# Nanobody mutations against a DUF503 domain-containing protein

The target is a DUF503 domain-containing protein from Calditrichota: MIVGILELELYLSGSDSLKYKRMILRSLRDRLRKKLNVSVAETALQEKWQRARLGIAVVSNRRAHADEVLQKAFALVDSVNEAEIIDHGFEYK

The starting binder is a 126-residue nanobody: QVQLQESGGGLVAAGGSLRLSCAASGNLSSLFTVGWYRQAPGKERELVASISSSGRTNYADSVKGRFTISRDNAKNTVYLAMASLKPEDTAVYYCAATRQPLSYLQIFRPSAYQYWGQGTQVTVSS

This is the structural model for those sequences.
Amino acid sequence: MIVGILELELYLSGSDSLKYKRMILRSLRDRLRKKLNVSVAETALQEKWQRARLGIAVVSNRRAHADEVLQKAFALVDSVNEAEIIDHGFEYK
Amino acid sequence: QVQLQESGGGLVAAGGSLRLSCAASGNLSSLFTVGWYRQAPGKERELVASISSSGRTNYADSVKGRFTISRDNAKNTVYLAMASLKPEDTAVYYCAATRQPLSYLQIFRPSAYQYWGQGTQVTVSS
């Protein structure tokens, strides 16, 4: 069993409130779950208006499949104009 | 393996325009990030512009508003449209690419890119 983990740090330049930030993150989370077989949570920076840290995880039998899913997750978040990925990390357990 | 070949360099008067092309020998859609770097004599290579597989672009401050990067996956080509050229833009321009996703902090590091072209000279006369 392989657990793939993608951690993202996001900058939300247009965010002027926690309410707005949470709306953007909810939209990202819903899209990630719908399009991909992943678990998603905000893992840090919950009090920041313009910053967020997301954890994305997938369970698979194959390292290559987990990596493919997490690459697609990165691309999906990268496509969202309201957020910029300023840092990231991949981990496999 | 991917090979990158730049073209479109040359001599141009200040205020002029050029369009650089970077042709990829493999499937461009498999490359997450493509960037244009430049190196002037005696200086380090610096990022000019980058474009991700999703179409997200980044530009160096010195070229913002004057240069435009674009990618055409059907033609396996990435373009750099350069306008309002200045003598300071004189350099060898390199196309670089990687299959790895790059966050904002990584796009500025030449070591993050797996593939490099041979370079094309751009000279801007005053």
């Amino acid at each position: 069993m392989i657990v793939g983990i993608l951690e993202l740090e996001l900058y939300l330049s247009g965010s002027d409130s926690l309410k707005y930030k949470r709306m953007i993150l909810r939209s990202l989370r819903d899209r990630l779950r719908k399009k991909l077989n992943v678990s998603v949570a905000e893992t840090a920076l919950q009090e920041k208006w313009q910053r967020a840290r997301l954890g994305i995880a997938v369970v698979s039998n194959r390292r290559a499949h987990a990596d493919e899913v997490l690459q697609k997750a990165f691309a999906l978040v990268d496509s969202v104009n309201e957020a910029e990925i300023i840092d990231h990390g991949f981990e496999y357990k | 393996q991917v090979q990158l070949q730049e073209s479109g360099g040359g001599l141009v008067a200040a205020g002029g325009s050029l369009r650089l092309s970077c042709a990829a020998s493999g499937n461009l859609s498999s490359l997450f990030t493509v960037g244009w770097y430049r190196q002037a004599p005696g200086k380090e290579r610096e990022l000019v512009a980058s474009i991700s597989s999703s179409g997200r672009t980044n530009y160096a401050d010195s070229v913002k508003g004057r240069f435009t990067i674009s990618r055409d996956n059907a033609k396996n080509t990435v373009y750099l449209a350069m306008a309002s050229l200045k003598p300071e833009d004189t350099a060898v321009y390199y196309c670089a690419a990687t299959r790895q996703p790059l966050s904002y902090l990584q796009i500025f590091r030449p070591s993050a890119y797996q593939y490099w072209g041979q370079g094309t000279q751009v000279t801007v006369s005053s």

The target site comprises a helical surface (D67, Q71, K72, F74, A75, D78, S79), a loop (V80, N81, A83) and a strand segment (E84 to H88, and F90). Numbering is sequential along each chain, with no antibody scheme, and all mutations are in the binder. Every structure and binding effect described here is computed, not measured.

## Positions across the CDR loops

Step 1, F32Y in CDR1, is predicted to be deleterious relative to the start, which remains the running best. Tyrosine adds a hydroxyl to the ring, but neither design is placed reliably on the target, so contacts cannot explain the result.

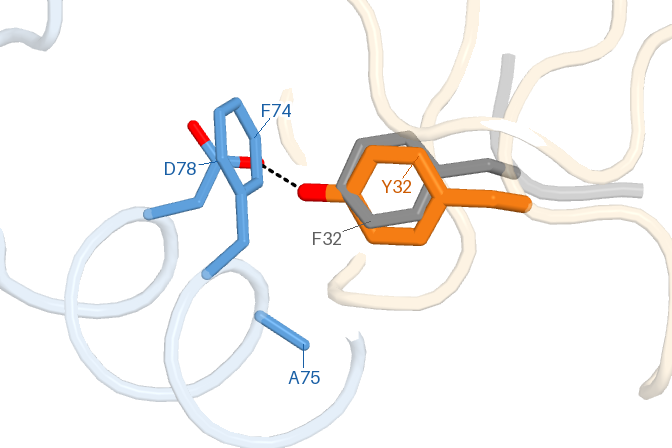
F32Y near target F74, A75 and D78, with the old side chain gray, the new one orange and target residues blue. Throughout, dashed lines are the polar contacts of just the one model drawn; the discussion ignores those that don't recur across predictions.

Step 2, P101G/S103M in CDR3, scores below the start. Glycine frees a backbone that proline restrains, and methionine replaces a small hydroxyl with a long nonpolar chain. The binding mode stays uncertain, and neither change can be singled out.

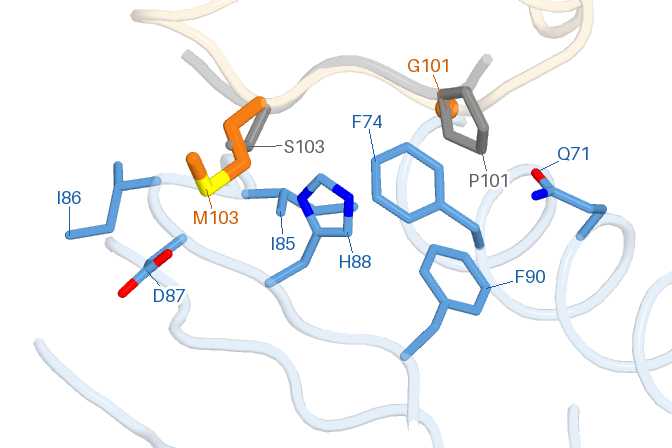
P101G/S103M with target Q71, F74, I85 to H88 and F90.

In step 3, P101Y is also predicted to be deleterious. This CDR3 position gains a large aromatic ring, but there is still no dependable model of the complex to interpret.

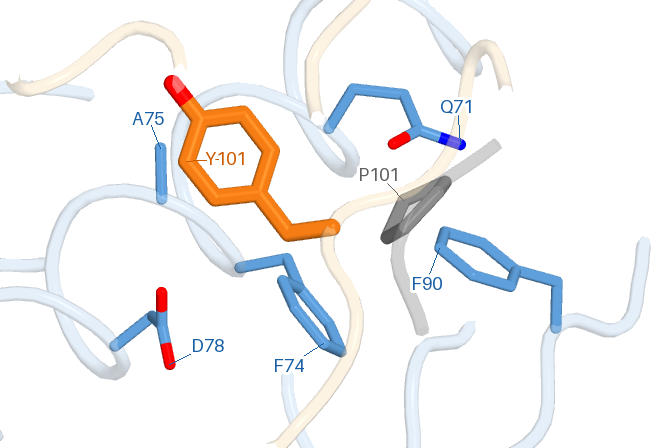
P101Y with target Q71, F74, A75, D78 and F90.

Step 4, S54Q/L105S, is expected to reduce affinity. It lengthens a polar side chain in CDR2 and removes a hydrophobic one from CDR3, again without settling the binder's position. The start is retained.

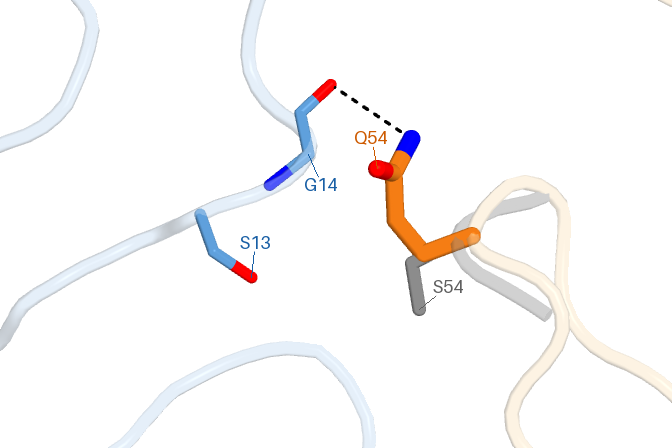
S54Q with target S13 and G14, the old binder superposed on the new pose.

Step 5, L105K in CDR3, is predicted to stabilize the complex and becomes the running best. The binder now adopts a well-defined pose. K105 lies against target D87 and forms a salt bridge with it, while its backbone hydrogen-bonds to that of target I86. Leucine cannot pair with a carboxylate, so the new charge plausibly helps fix CDR3 along the strand.

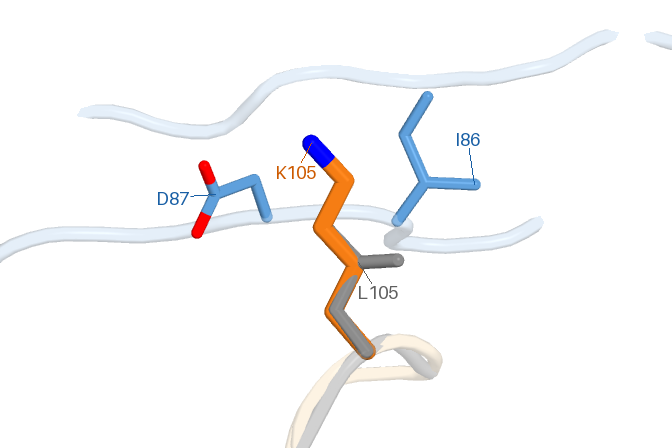
L105K with target I86 and D87.

Step 6, P101M, scores far below the running best. P101 in CDR3 rests against target Q71, F74 and F90, and with methionine the pose becomes uncertain. In this background, the loop may depend on proline's rigidity or compact fit.

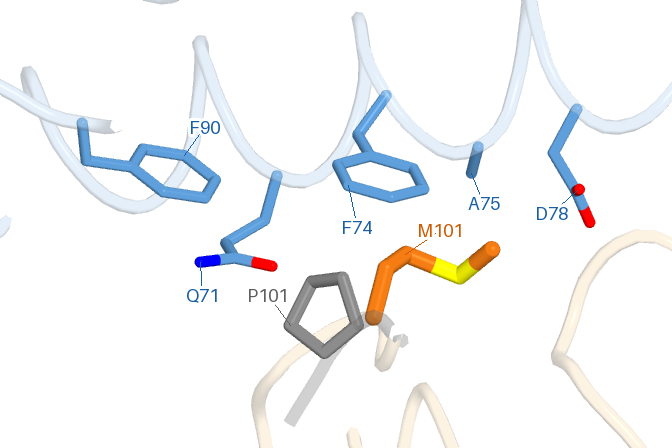
P101M with target Q71, F74, A75, D78 and F90.

## CDR2 and the other loops at the helix and strand

In step 7, N58H in CDR2 is expected to enhance affinity and is carried forward. Asparagine only grazes target E84, whereas histidine lies against it and forms a hydrogen bond. The larger imidazole probably reaches the carboxylate more easily.

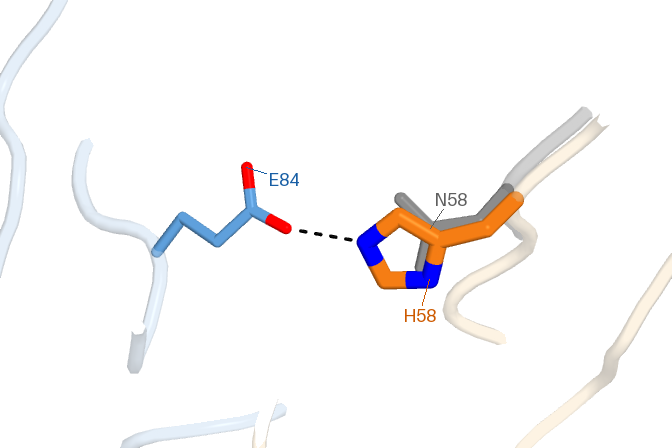
N58H with target E84.

Step 8, S103R/Y104K in CDR3, is predicted to be strongly deleterious. S103 nestles against target I85 through H88 and hydrogen-bonds to H88. Y104 covers target E84 and I86 and makes a backbone hydrogen bond with I85. The variant has no reliable pose. Long, charged side chains may fit poorly so close to the strand, although their separate effects are unknown.

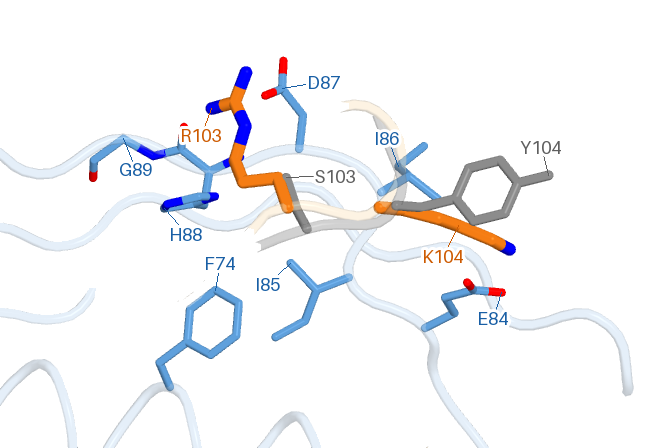
S103R/Y104K superposed on the earlier design's pose, with target F74 and E84 to G89.

Step 9, F32W/Q106L, scores below the running best. In CDR1, tryptophan contacts target F74 and A75 just as phenylalanine does, gaining no new partner. In CDR3, leucine cannot keep the hydrogen bond from Q106 to target H88 and only brushes that residue. The lost bond may contribute, but the larger ring could also be responsible.

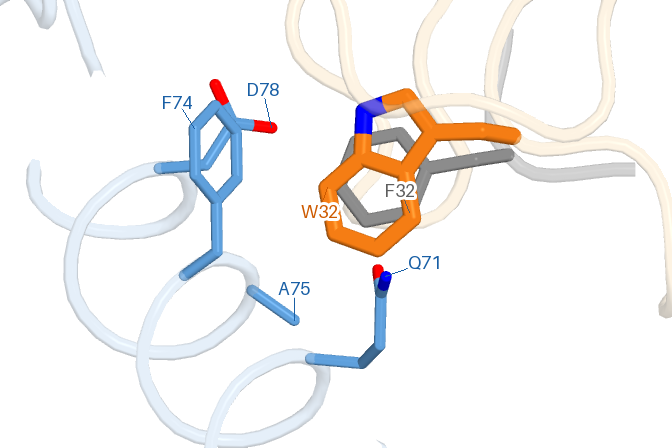
F32W with target Q71, F74, A75 and D78.

Step 10, R56H/S103L, is predicted to destabilize the complex severely. R56 in CDR2 lies against target D78, forms a salt bridge with it, and hydrogen-bonds to the backbone of target D78, V80 and A83. Histidine is shorter and mostly uncharged, a poor substitute in such a network. In CDR3, leucine removes the S103 hydroxyl and adds bulk beside target H88. Either change could explain why the pose is no longer well defined.

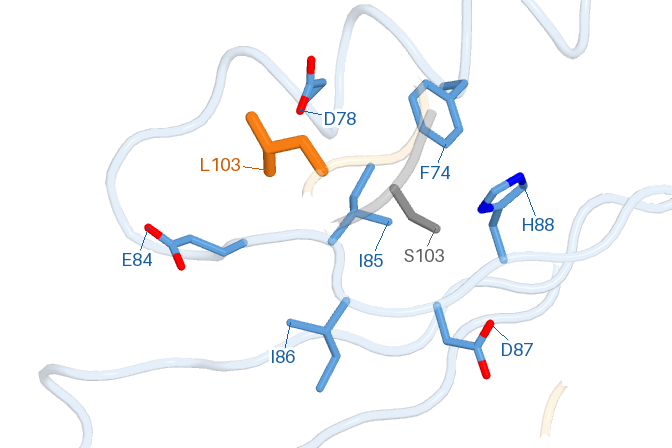
S103L with target F74, D78 and E84 to H88.

## The CDR3 and CDR1 side of the interface

Step 11, Q100R/P101M in CDR3, is predicted to be beneficial and becomes the running best. Q100 has no persistent target contact, whereas R100 forms a salt bridge with target D67 and leans on Q71. M101 lies across target F74, A75 and D78 and makes a backbone hydrogen bond to Q71, replacing proline's packing against Q71, F74 and F90. Elsewhere, binder Q106 gains packing with target H88, and binder H58 loses its packing with target E84.

P101M alone scores far lower in step 6, so its effect appears to depend on context. R100 may secure the loop enough to accommodate methionine, although the background now also includes H58, and Q100R is never tested alone.

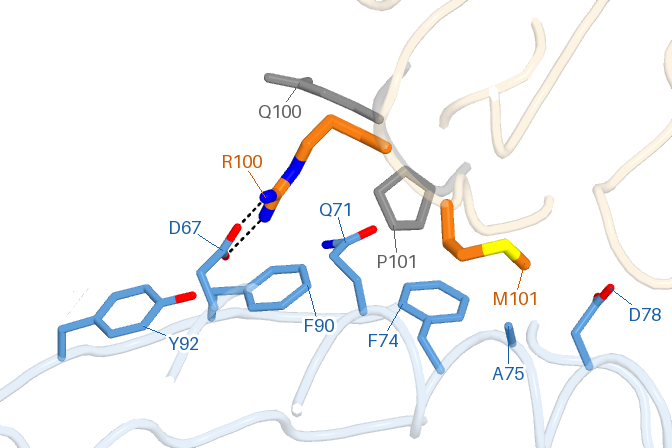
Q100R/P101M with target D67, Q71, F74, A75, D78, F90 and Y92.

Step 12, F32Y/Q106T, scores above the running best and replaces it. In CDR1, F32 by now touches only target Q71, and tyrosine extends the contact to A75. In CDR3, T106 stays against target H88 without glutamine's hydrogen bond, so that bond is dispensable here. Broader coverage of the helix may help, but the credit cannot be divided. The lower score of F32Y in step 1 comes from a background with no settled pose.

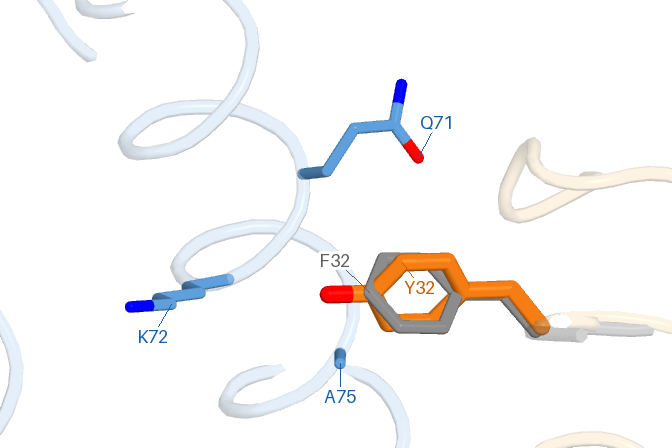
F32Y with target Q71, K72 and A75.

In step 13, K105R in CDR3 is predicted to be neutral, and lysine stays. Arginine reproduces the packing and salt bridge with target D87 and the backbone hydrogen bond with I86. The position seems to need a long, positive side chain, and either residue serves.

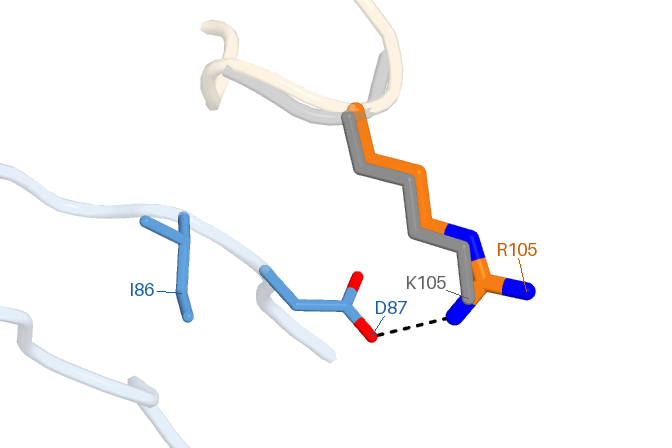
K105R with target I86 and D87.

## The loops along the helix and strand edge

Step 14, Y32N/S54Y, is expected to reduce affinity sharply. In CDR1, the small asparagine gives up the ring's contact with target A75 and scarcely reaches Q71. In CDR2, Y54 still touches target S79 but lacks serine's hydrogen bond to D78, probably because its hydroxyl sits too far out. Both changes weaken contact with the helix, and their shares are unresolved.

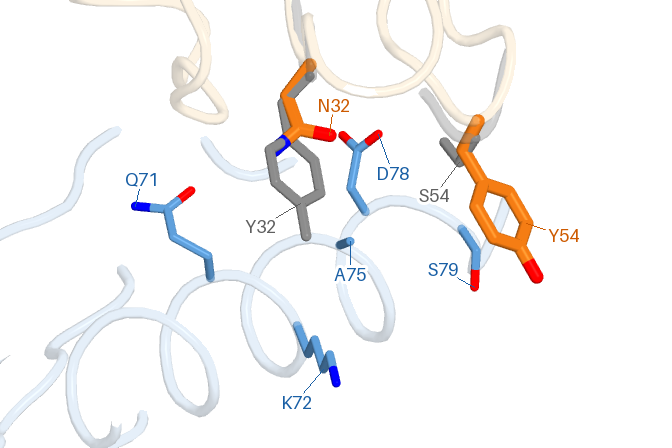
Y32N/S54Y with target Q71, K72, A75, D78 and S79.

Step 15, S53I/Y104I, is predicted to stabilize the complex, and both mutations are kept. Position 53 in CDR2 makes only marginal contact with target A75 before and after. In CDR3, Y104 at this stage contacts target I86 and pairs its backbone with I85. I104 keeps these interactions and adds packing with target E84 and backbone hydrogen bonding with I86. Beta-branched residues favor extended backbones, so better strand pairing is a reasonable explanation, though no variant isolates it.

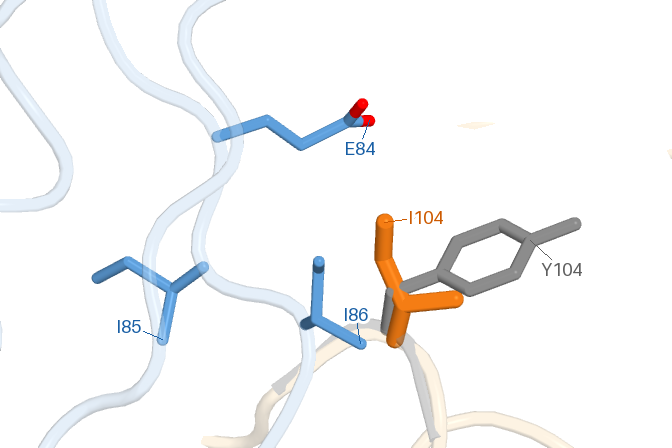
Y104I with target E84, I85 and I86.

Step 16, Y32R in CDR1, scores far below the running best. Arginine loses the contact with target A75 and only skims Q71. The backbone hydrogen bonds from binder I104 and K105 to target I86 also disappear. This single mutation suggests that the ring on the helix helps hold the binder in position for strand pairing elsewhere.

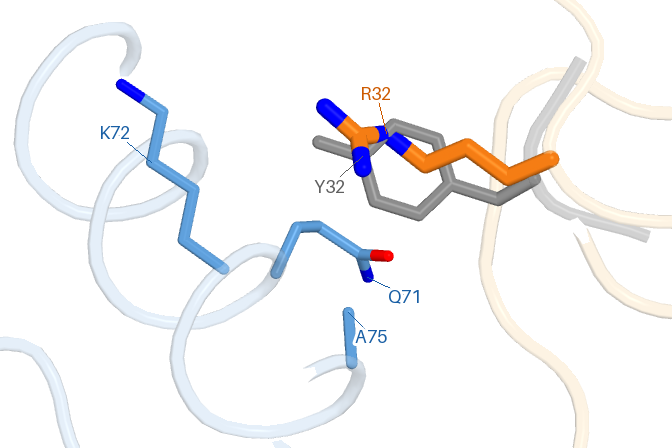
Y32R with target Q71, K72 and A75.

In step 17, S54F/S103R is predicted to be strongly deleterious. S54 in CDR2 hydrogen-bonds to target D78 and touches S79, while S103 in CDR3 hydrogen-bonds to target H88 and fits against I85, D87 and H88. With both small hydroxyls replaced by bulky groups, the binder cannot be placed reliably. Crowding and lost hydrogen bonds are plausible causes at either site.

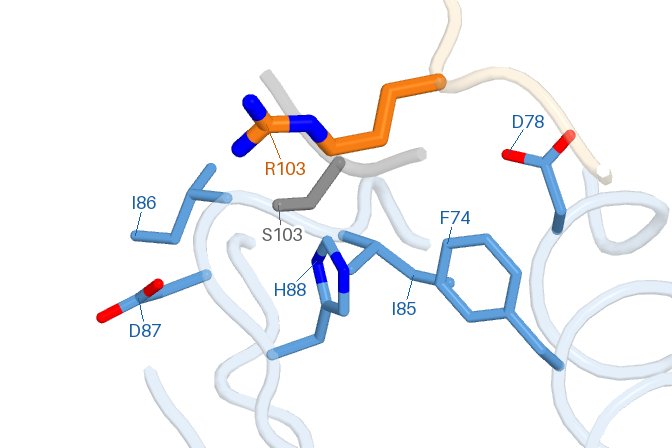
S103R with target F74, D78 and I85 to H88.

## The resulting interface

The overall best is the step 15 design, carrying F32Y/S53I/N58H/Q100R/P101M/Y104I/K105/Q106T, where K105 comes from L105K. It scores far above the start and has a confidently modelled interface.

Its sequence is: QVQLQESGGGLVAAGGSLRLSCAASGNLSSLYTVGWYRQAPGKERELVASISISGRTHYADSVKGRFTISRDNAKNTVYLAMASLKPEDTAVYYCAATRRMLSIKTIFRPSAYQYWGQGTQVTVSS

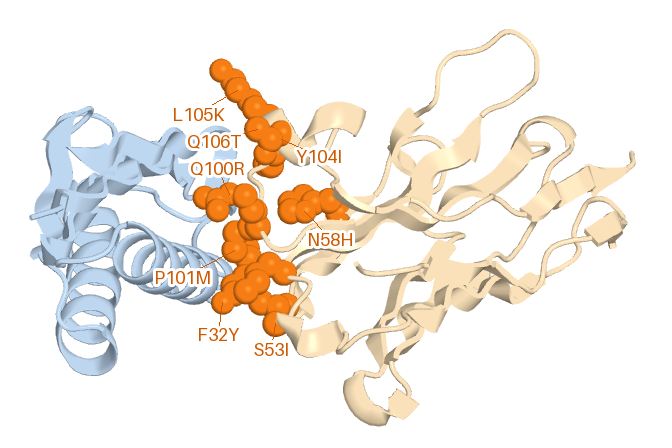
The whole final complex, with the target pale blue, the binder pale orange and side chains that differ from the start as orange spheres.

Along the target strand, the predictions favor a CDR3 that pairs its backbone with I85 and I86. Suitable binder residues are serine at 103 beside target H88, isoleucine at 104 over E84 and I86, and lysine or arginine at 105 opposite D87. Binder T106 rests on target H88, and histidine at 58 supplies a hydrogen bond to target E84.

On the helix, they favor arginine at binder position 100 for target D67, together with methionine at 101 over F74, A75 and D78. Position 32 is best served by an aromatic ring, here tyrosine against target Q71 and A75. Target D78 is met by hydrogen bonds from binder S52 and S54 and a salt bridge from R56, which also engages the backbone of the adjoining target loop.

The predictions disfavor arginine at binder position 32 and replacing P101 on its own with methionine or tyrosine. Larger residues at 54 or 103, asparagine or tryptophan at 32, histidine at 56 and lysine at 104 also appear only in lower-scoring designs, although each is tested alongside another mutation.